# Nanobody substitutions against a HypC/HybG/HupF family chaperone

The target was a HypC/HybG/HupF family hydrogenase formation chaperone from Desulfurococcales.

Target sequence: MCLGYPAEIVEVYKSGTGLKLAKVRMGGLLKEVILGVEDAKVGDYVIVHAGVAISKIEEDELKDILELYEEIERELASK

Starting nanobody, numbered sequentially along the chain: DVQLQASGGGSVQAGGSLRLSCVASQNLYIFQLMGWYRQVPGSQRERVALIFNGLTKSAGSVEGRFTISRDNAKNSIYLQMNNLKPEDSAVYYCRANHNGSYWGQGTQVTVSS

Predicted structure:
Amino acid sequence: MCLGYPAEIVEVYKSGTGLKLAKVRMGGLLKEVILGVEDAKVGDYVIVHAGVAISKIEEDELKDILELYEEIERELASK
Amino acid sequence: DVQLQASGGGSVQAGGSLRLSCVASQNLYIFQLMGWYRQVPGSQRERVALIFNGLTKSAGSVEGRFTISRDNAKNSIYLQMNNLKPEDSAVYYCRANHNGSYWGQGTQVTVSS
């Protein structure tokens, strides 16, 4: 199962076909994703999976997920 | 809307164990992020355990003693609390995220020395 990754919405817009898109800050990089959540706005935090923002999260939840990933990376690096 | 029902709290002697349960009103697989929190009156809620896409983490203050788990067939998550200490006394809340956070009503845990 692919893991979702937390991101911050920095821009929201529509494509020429009306698809809702966002530019997100993810891991310090800007990436474009499809908005799978209807009421997302600039400054919201989301989980991004397979190029789609699939859920809004709170800031404390974003920090918790990042800490979880950092712990896993440390454990893998120590093996 | 999603409803979460927490249960399993109670009074226990230090060193004892309790298992908290949180039953969701919808199928759990829609939640990628779930957790257990606790709060003592006058303080902010503290995360004690987290599960995200099957990966789990317990807070340092309860590491090795508390374990979060989920059972999708029962629409439930659990918190197994072992070697309880008086400082673990608090109201415990479950939380689940699906395009926003949902909170259970809390269940009281009281640990006496």
């Amino acid at each position: 199962m692919c893991l979702g990754y937390p991101a911050e919405i920095v821009e929201v817009y529509k494509s020429g076909t009306g698809l809702k898109l966002a530019k997100v800050r993810m891991g310090g990089l800007l990436k474009e994703v499809i908005l799978g959540v209807e009421d997302a706005k600039v400054g919201d935090y989301v989980i991004v999976h397979a190029g789609v923002a699939i859920s809004k999260i709170e800031e404390d939840e974003l920090k918790d997920i990042l800490e979880l990933y950092e712990e896993i990376e440390r454990e893998l690096a120590s093996k | 809307d999603v409803q979460l029902q927490a249960s399993g709290g109670g009074s226990v002697q230090a060193g004892g164990s309790l298992r908290l349960s949180c039953v969701a009103s919808q199928n759990l697989y829609i939640f990628q992020l779930m957790g257990w929190y606790r709060q003592v009156p006058g303080s902010q809620r503290e995360r004690v355990a987290l599960i995200f896409n099957g990966l789990t983490k317990s807070a340092g203050s309860v590491e090795g003693r508390f374990t979060i788990s989920r059972d999708n067939a029962k629409n439930s998550i659990y918190l197994q609390m072992n070697n309880l200490k008086p400082e673990d006394s608090a109201v415990y809340y479950c939380r689940a995220n699906h395009n926003g956070s949902y909170w259970g009503q809390g269940t009281q845990v009281t640990v006496s020395s």

Every structure and binding outcome here was predicted from a modelled interface rather than measured.

## Phe52Tyr + Gly54Asp

This pair of CDR2 substitutions ranked about the same as the starting design, which remained the parent sequence. Binder Tyr52 kept most of phenylalanine's hydrophobic packing and hydrogen-bonded to the backbone of target Gly4, while position 54 formed no lasting contact. CDR3 lost backbone hydrogen bonds to target Ser55 and Lys56, perhaps cancelling any gain.

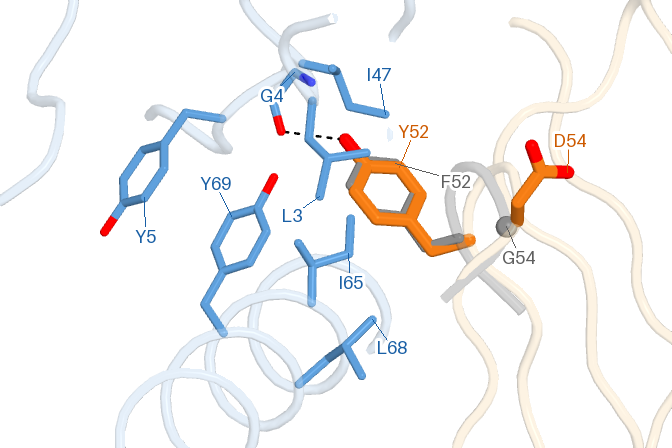
Phe52Tyr + Gly54Asp near target Gly4, Ile47 and Tyr69, with old side chains gray, new ones orange and target residues blue. Dashes in these pictures mark polar contacts in a single prediction; the text goes by what most predictions agree on, which may be fewer bonds.

## Phe52Tyr + Asn99Gln

Pairing Phe52Tyr with Asn99Gln weakened the modelled interaction. In the parent sequence, Asn99 of CDR3 had touched target Val37 and hydrogen-bonded to Ser55 and Lys56. The mutant could not be placed reliably, so its contacts offered no explanation.

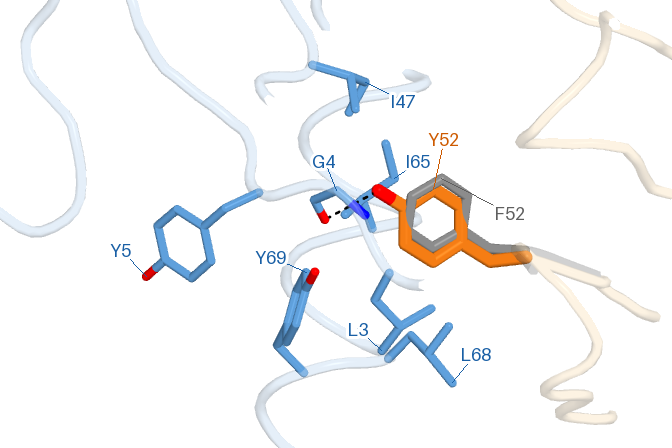
Phe52Tyr beside target Gly4, Ile47, Ile65 and Tyr69.

## Leu33Glu + Leu50Asn + Phe52Leu

This mutant ranked far worse, and its binding position was uncertain. Binder Leu33 had rested against target Glu61 and Ile65, and binder Leu50 against target Asp64. A glutamate beside that acidic helix may have been repelled, and losing the ring at binder position 52 may have reduced hydrophobic packing.

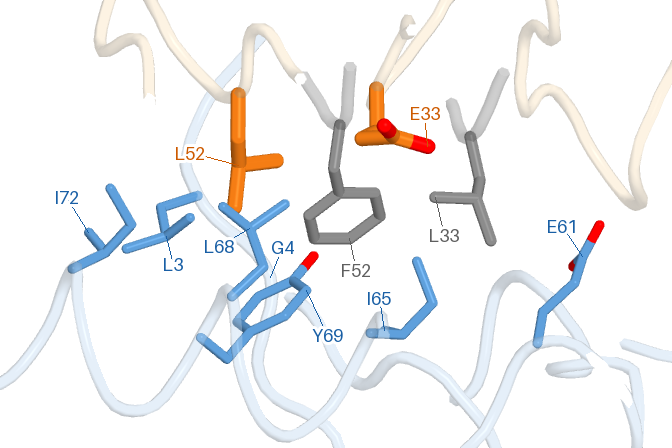
Phe52Leu and Leu33Glu with target Glu61, Ile65, Leu68 and Tyr69.

## His98Tyr + Asn99Gln

These CDR3 substitutions left the ranking essentially unchanged and were not kept. Binder His98 had only grazed target Ser55, whereas the tyrosine lay against target Ile54. Binder Gln99 hydrogen-bonded to target Gly36 and Ile54 instead of Ser55 and Lys56. Elsewhere, binder Gln32 gained hydrogen bonds and Arg47 lost its salt bridge to target Glu67, suggesting an even trade.

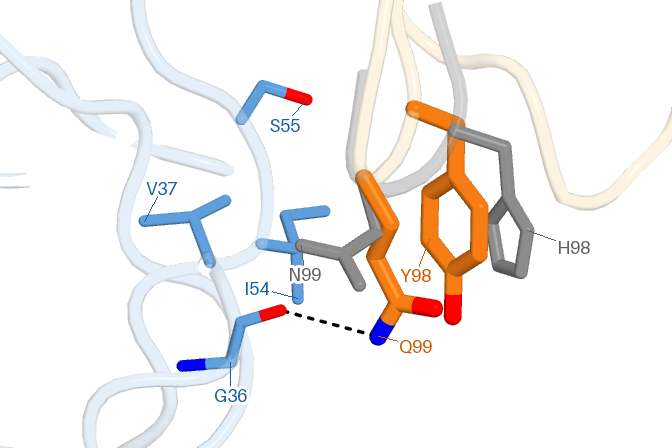
Asn99Gln and His98Tyr near target Gly36, Val37, Ile54 and Ser55, with the old binder laid onto the new pose.

## Ile30Asn + Leu33Tyr + Gly54Asp

This mutant was expected to be a stronger binder and became the parent sequence. Tyr33 in CDR1 kept leucine's contacts with target Glu61 and Ile65, and added packing and a hydrogen bond with target Asp64. Tyrosine can cover a helix surface while offering its hydroxyl to a carboxylate.

Binder positions 30 and 54 had no persistent target contact, making Tyr33 the likeliest contributor, though it was not tested alone. The gain came despite lost binder contacts with target Leu3, Lys56 and Leu68.

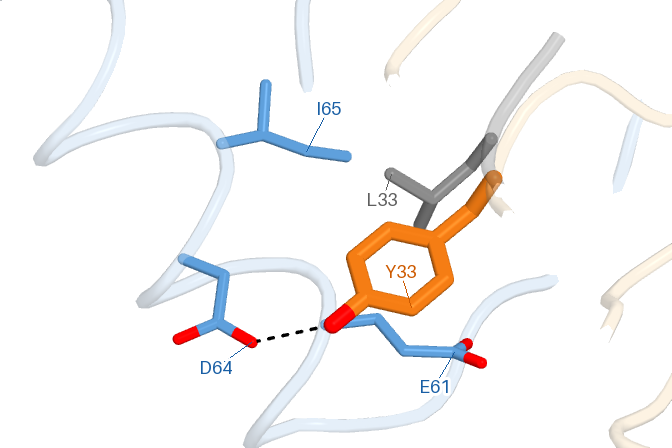
Leu33Tyr with target Glu61, Asp64 and Ile65.

## Gln32Phe + Ser58Tyr + Asn99Gln

Against the new parent sequence, this combination ranked worse. Binder Phe32 leaned on target Ile47, which glutamine had only brushed, while binder position 58 still had no steady partner. Binder Gln99 lacked asparagine's hydrogen bond to target Lys56, and binder Asn97 came off target Ile57. Those losses may have outweighed the added packing.

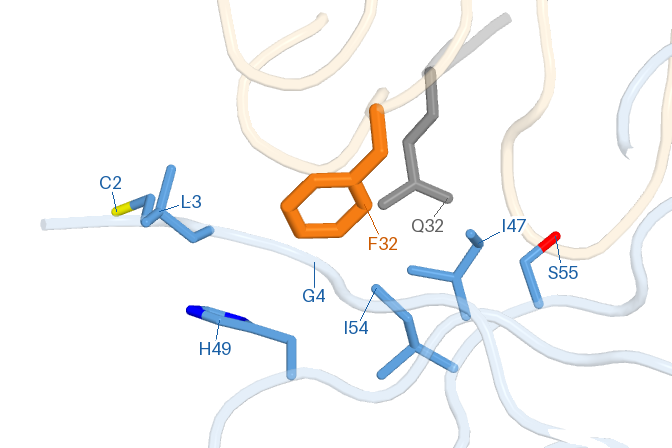
Gln32Phe near target Ile47, His49, Ile54 and Ser55.

## Tyr33Arg + Phe52Ile + Asn97Ile

The modelled interaction became much weaker, and no dependable pose emerged. The binder had given up aromatic rings that lay against target Ile65, along with an amide that hydrogen-bonded to target Glu61. Any of these losses could have mattered.

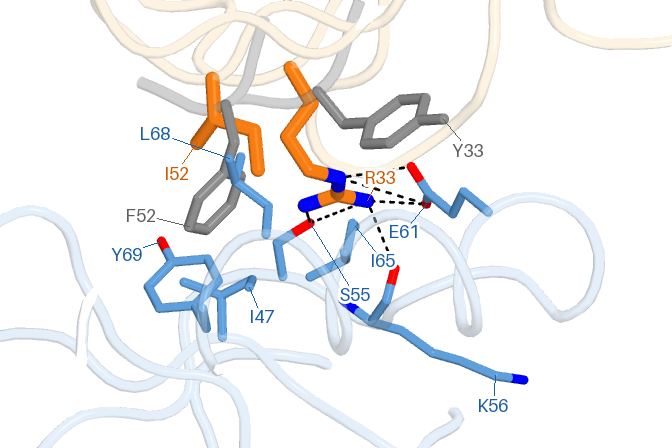
Tyr33Arg and Phe52Ile with target Ile47, Glu61, Ile65 and Tyr69.

## Phe52Tyr + His98Tyr

Together, these tyrosines ranked far better and were carried into the parent sequence. Binder Tyr52 retained packing against target Ile47, Ile65 and Tyr69, and added a hydrogen bond to the Gly4 backbone. A hydroxyl-tipped ring suits a hydrophobic patch bordered by exposed backbone. Binder Tyr98 held no steady contact, but the unchanged Phe31 of CDR1 now settled against target Leu3, Gly4 and His49.

Each substitution had appeared earlier in mutants that brought no gain, so the benefit may have depended on their pairing or on the new background.

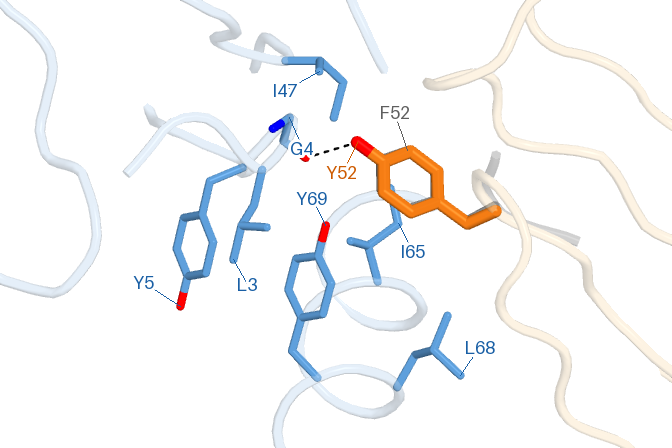
Phe52Tyr among target Gly4, Ile47, Ile65 and Tyr69.

## Phe31Ile + Leu55Tyr

This mutant was expected to be a much weaker binder. Its Ile31 kept none of phenylalanine's packing with target Leu3, Gly4, His49 and Ile54. Binder Tyr55 stayed on target Leu68 and Ile72 but exchanged Tyr69 for Leu3. The shorter, branched isoleucine probably could not reach the surface the ring had covered.

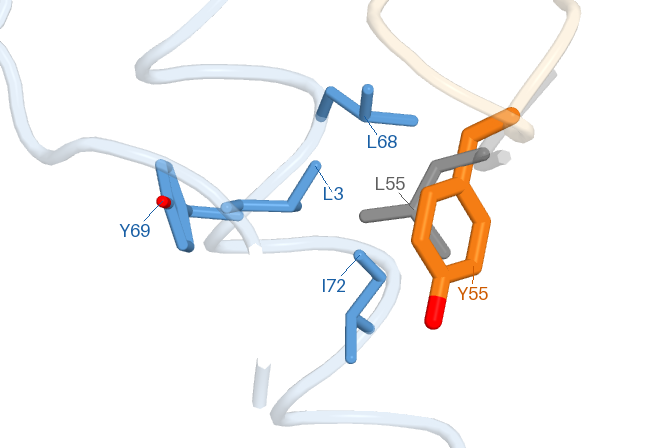
Leu55Tyr with target Leu3, Leu68, Tyr69 and Ile72.

## Leu50Glu + Leu55Gly

Replacing these CDR2 leucines gave a far worse ranking and no trustworthy pose. Binder Leu50 had touched target Asp64, so glutamate there plausibly brought like charges together. Glycine at binder position 55 removed the side chain that had covered target Leu68, Tyr69 and Ile72.

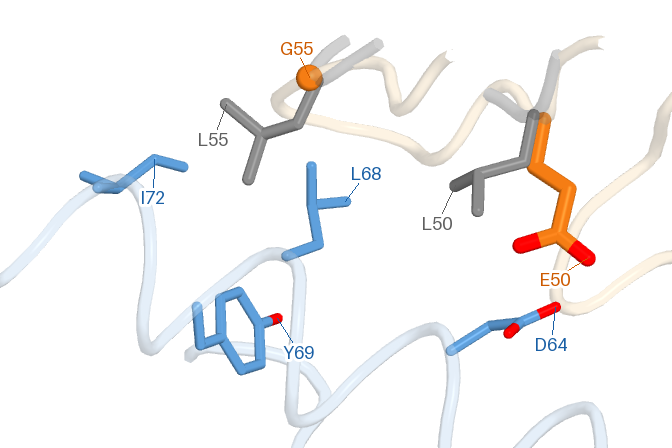
Leu55Gly and Leu50Glu near target Asp64, Leu68, Tyr69 and Ile72, with the mutant laid onto the earlier pose.

## Tyr33Asn + Arg95Lys

These substitutions greatly weakened the modelled interaction. Binder Asn33 contacted target Ile57 and Glu61 but no longer Asp64 or Ile65. Binder Lys95 kept the salt bridge to target Glu61 and lost the one to Asp60, perhaps because lysine spans neighbouring carboxylates less readily than arginine. The nanobody shifted, and its Phe31 lost packing.

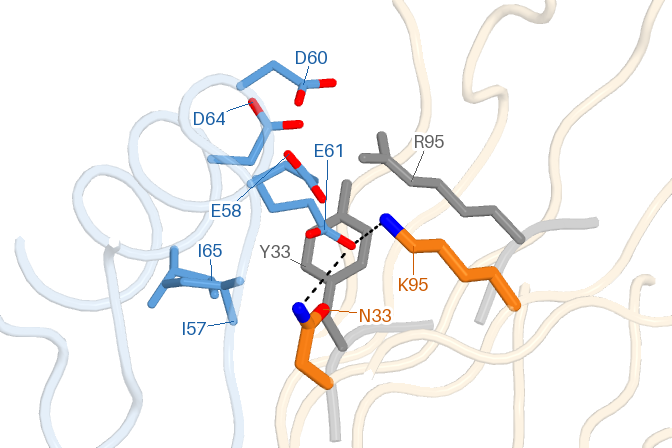
Tyr33Asn + Arg95Lys with target Ile57, Asp60, Glu61 and Asp64.

## Tyr29Ser + Asn99Met + Gly100Arg

This combination ranked far worse. Binder Gly100, backbone-bonded to target Lys56 again in this parent sequence, gave way to an arginine that scarcely reached it, although binder Met99 took up a similar bond. Binder Ser29 lost tyrosine's light touch on target Ser55. Possibly more costly, binder Phe31 left target Leu3, Gly4 and His49.

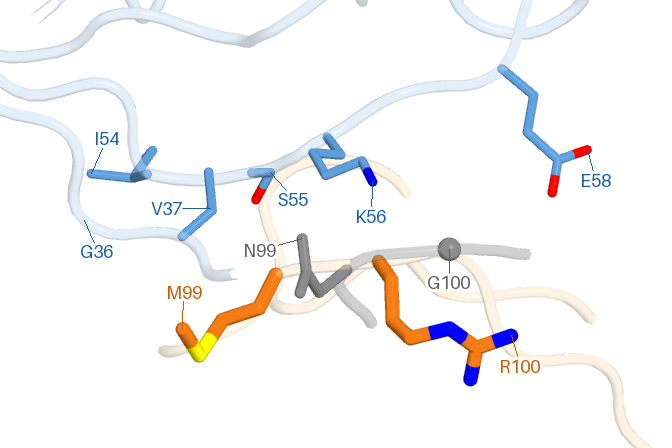
Asn99Met and Gly100Arg beside target Ile54, Ser55 and Lys56.

## Tyr29Ser + Asn99Gln + Gly100Arg

With glutamine in place of methionine, the mutant was again predicted to bind much more weakly than the parent sequence. Binder Gln99 made the same backbone bonds to target Ser55 and Lys56, and binder Phe31 lost the same packing. The similar result with polar and nonpolar side chains pointed to the shared substitutions or to the loss of asparagine itself.

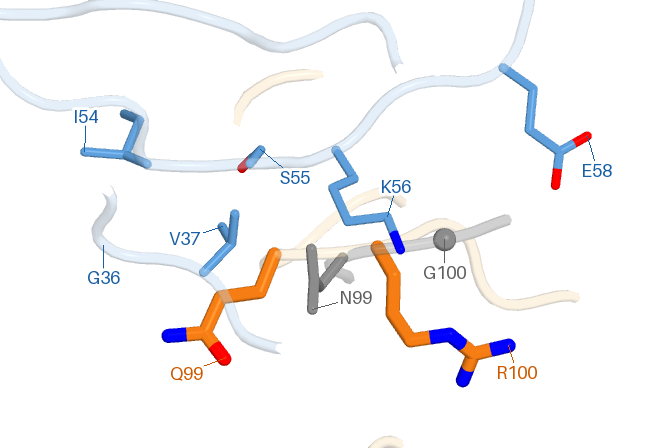
Asn99Gln and Gly100Arg beside target Ile54, Ser55 and Lys56.

## Tyr29Asn + Leu50Arg + Asn99Glu

Here the modelled interaction was far weaker. Binder Arg50 formed a salt bridge with target Asp64, but binder Arg47 switched from that residue to target Asp60, so the added charge may merely have displaced an existing partner. Binder Glu99 touched target Val37 instead of bonding to Lys56, and binder Phe31 came off target Leu3 and Gly4.

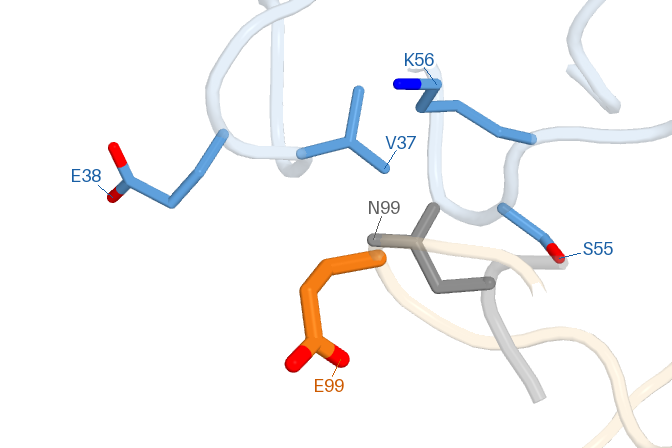
Asn99Glu near target Val37, Glu38, Ser55 and Lys56.

## Thr56Pro + Arg95Glu + Asn99Gln

A much weaker binder was expected from this set, whose pose was unreliable. Binder Arg95 had paired with target Asp60 and Glu61, so reversing its charge probably introduced repulsion. Proline may also have strained the CDR2 backbone.

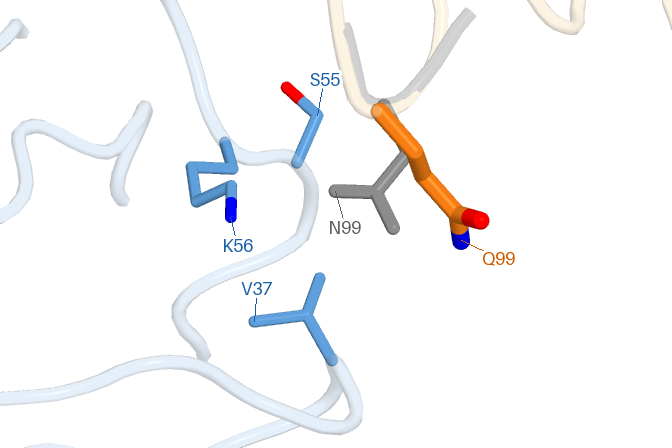
Asn99Gln near target Val37, Ser55 and Lys56, with the mutant laid onto the earlier pose.

## Tyr29Ala + Asn99Gln + Gly100Thr

This mutant ranked far worse. The backbone pairing with target Lys56 moved from binder position 100 to 99, and binder Phe31 again lost packing. Every mutant replacing binder Tyr29 showed that loss, suggesting that the tyrosine helped position CDR1, although each also altered CDR3.

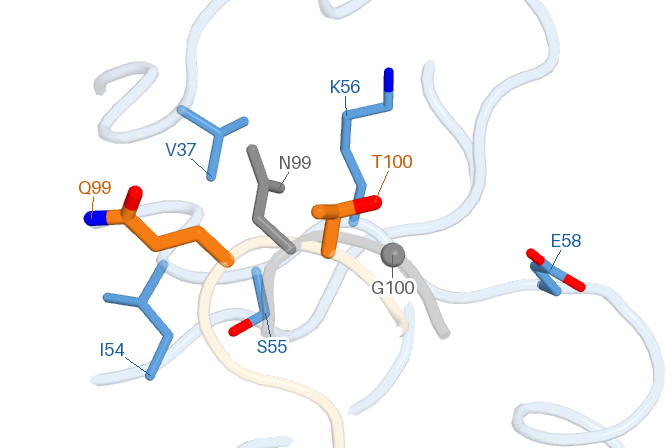
Asn99Gln and Gly100Thr with target Ile54, Ser55 and Lys56.

## Tyr33Arg + Tyr52Leu + Gly100Asp

The modelled interaction weakened sharply. Binder Arg33 gained a salt bridge to target Glu61 but abandoned Asp64. Binder Leu52 lost target Gly4, Ile47 and Ile65, and binder Asp100 found no stable partner. The nanobody shifted and its Phe31 lost packing, so new charge pairing apparently could not replace the aromatic and backbone contacts.

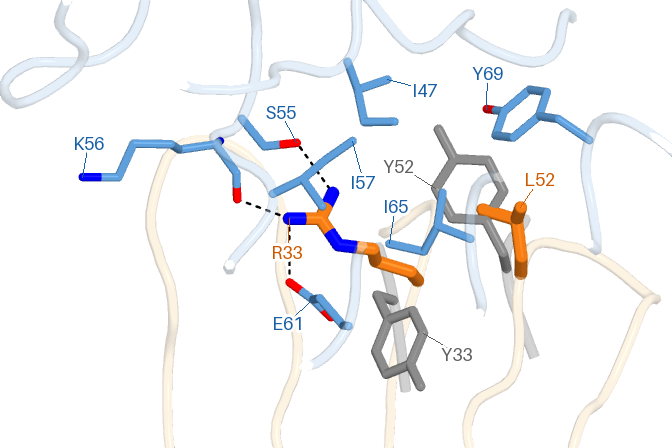
Tyr33Arg and Tyr52Leu with target Ile47, Ser55, Glu61, Ile65 and Tyr69.

## The best design and what the predictions favor

The best design carried Ile30Asn + Leu33Tyr + Phe52Tyr + Gly54Asp + His98Tyr. It ranked far better than the start, with an interface predicted at moderate confidence.

Final sequence: DVQLQASGGGSVQAGGSLRLSCVASQNLYNFQYMGWYRQVPGSQRERVALIYNDLTKSAGSVEGRFTISRDNAKNSIYLQMNNLKPEDSAVYYCRANYNGSYWGQGTQVTVSS

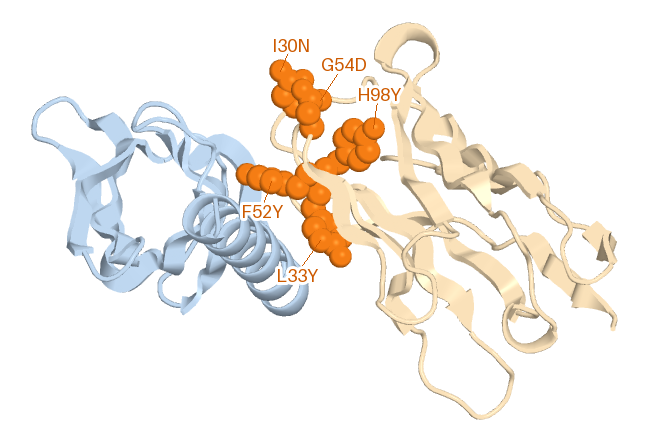
The whole final complex, with the target pale blue, the binder pale orange and side chains that differ from the start as orange spheres.

The predictions favor aromatic side chains at the heart of the binder's interface: Phe31 against target Leu3, Gly4, His49 and Ile54; Tyr33 against the target helix, bonded to Asp64; and Tyr52 against target Ile47, Ile65 and Tyr69, bonded to the Gly4 backbone. Binder Leu50 and Leu55 extend the packing along the helix.

They also favor positive charges facing that helix's acids, with binder Arg95, Arg47 and Lys57 meeting target Asp60/Glu61, Asp64 and Glu71, respectively. In CDR3, small residues supply hydrogen bonds: Asn97 and Ser101 to target Glu61, and Asn97, Asn99 and Gly100 to the backbone of target Lys56.

Because substitutions came in groups, individual effects remain inferences. On the binder, the predictions argue against acids at positions 33, 50 and 95, against removing the rings at 29, 31, 33 and 52, and against enlarging Gly100.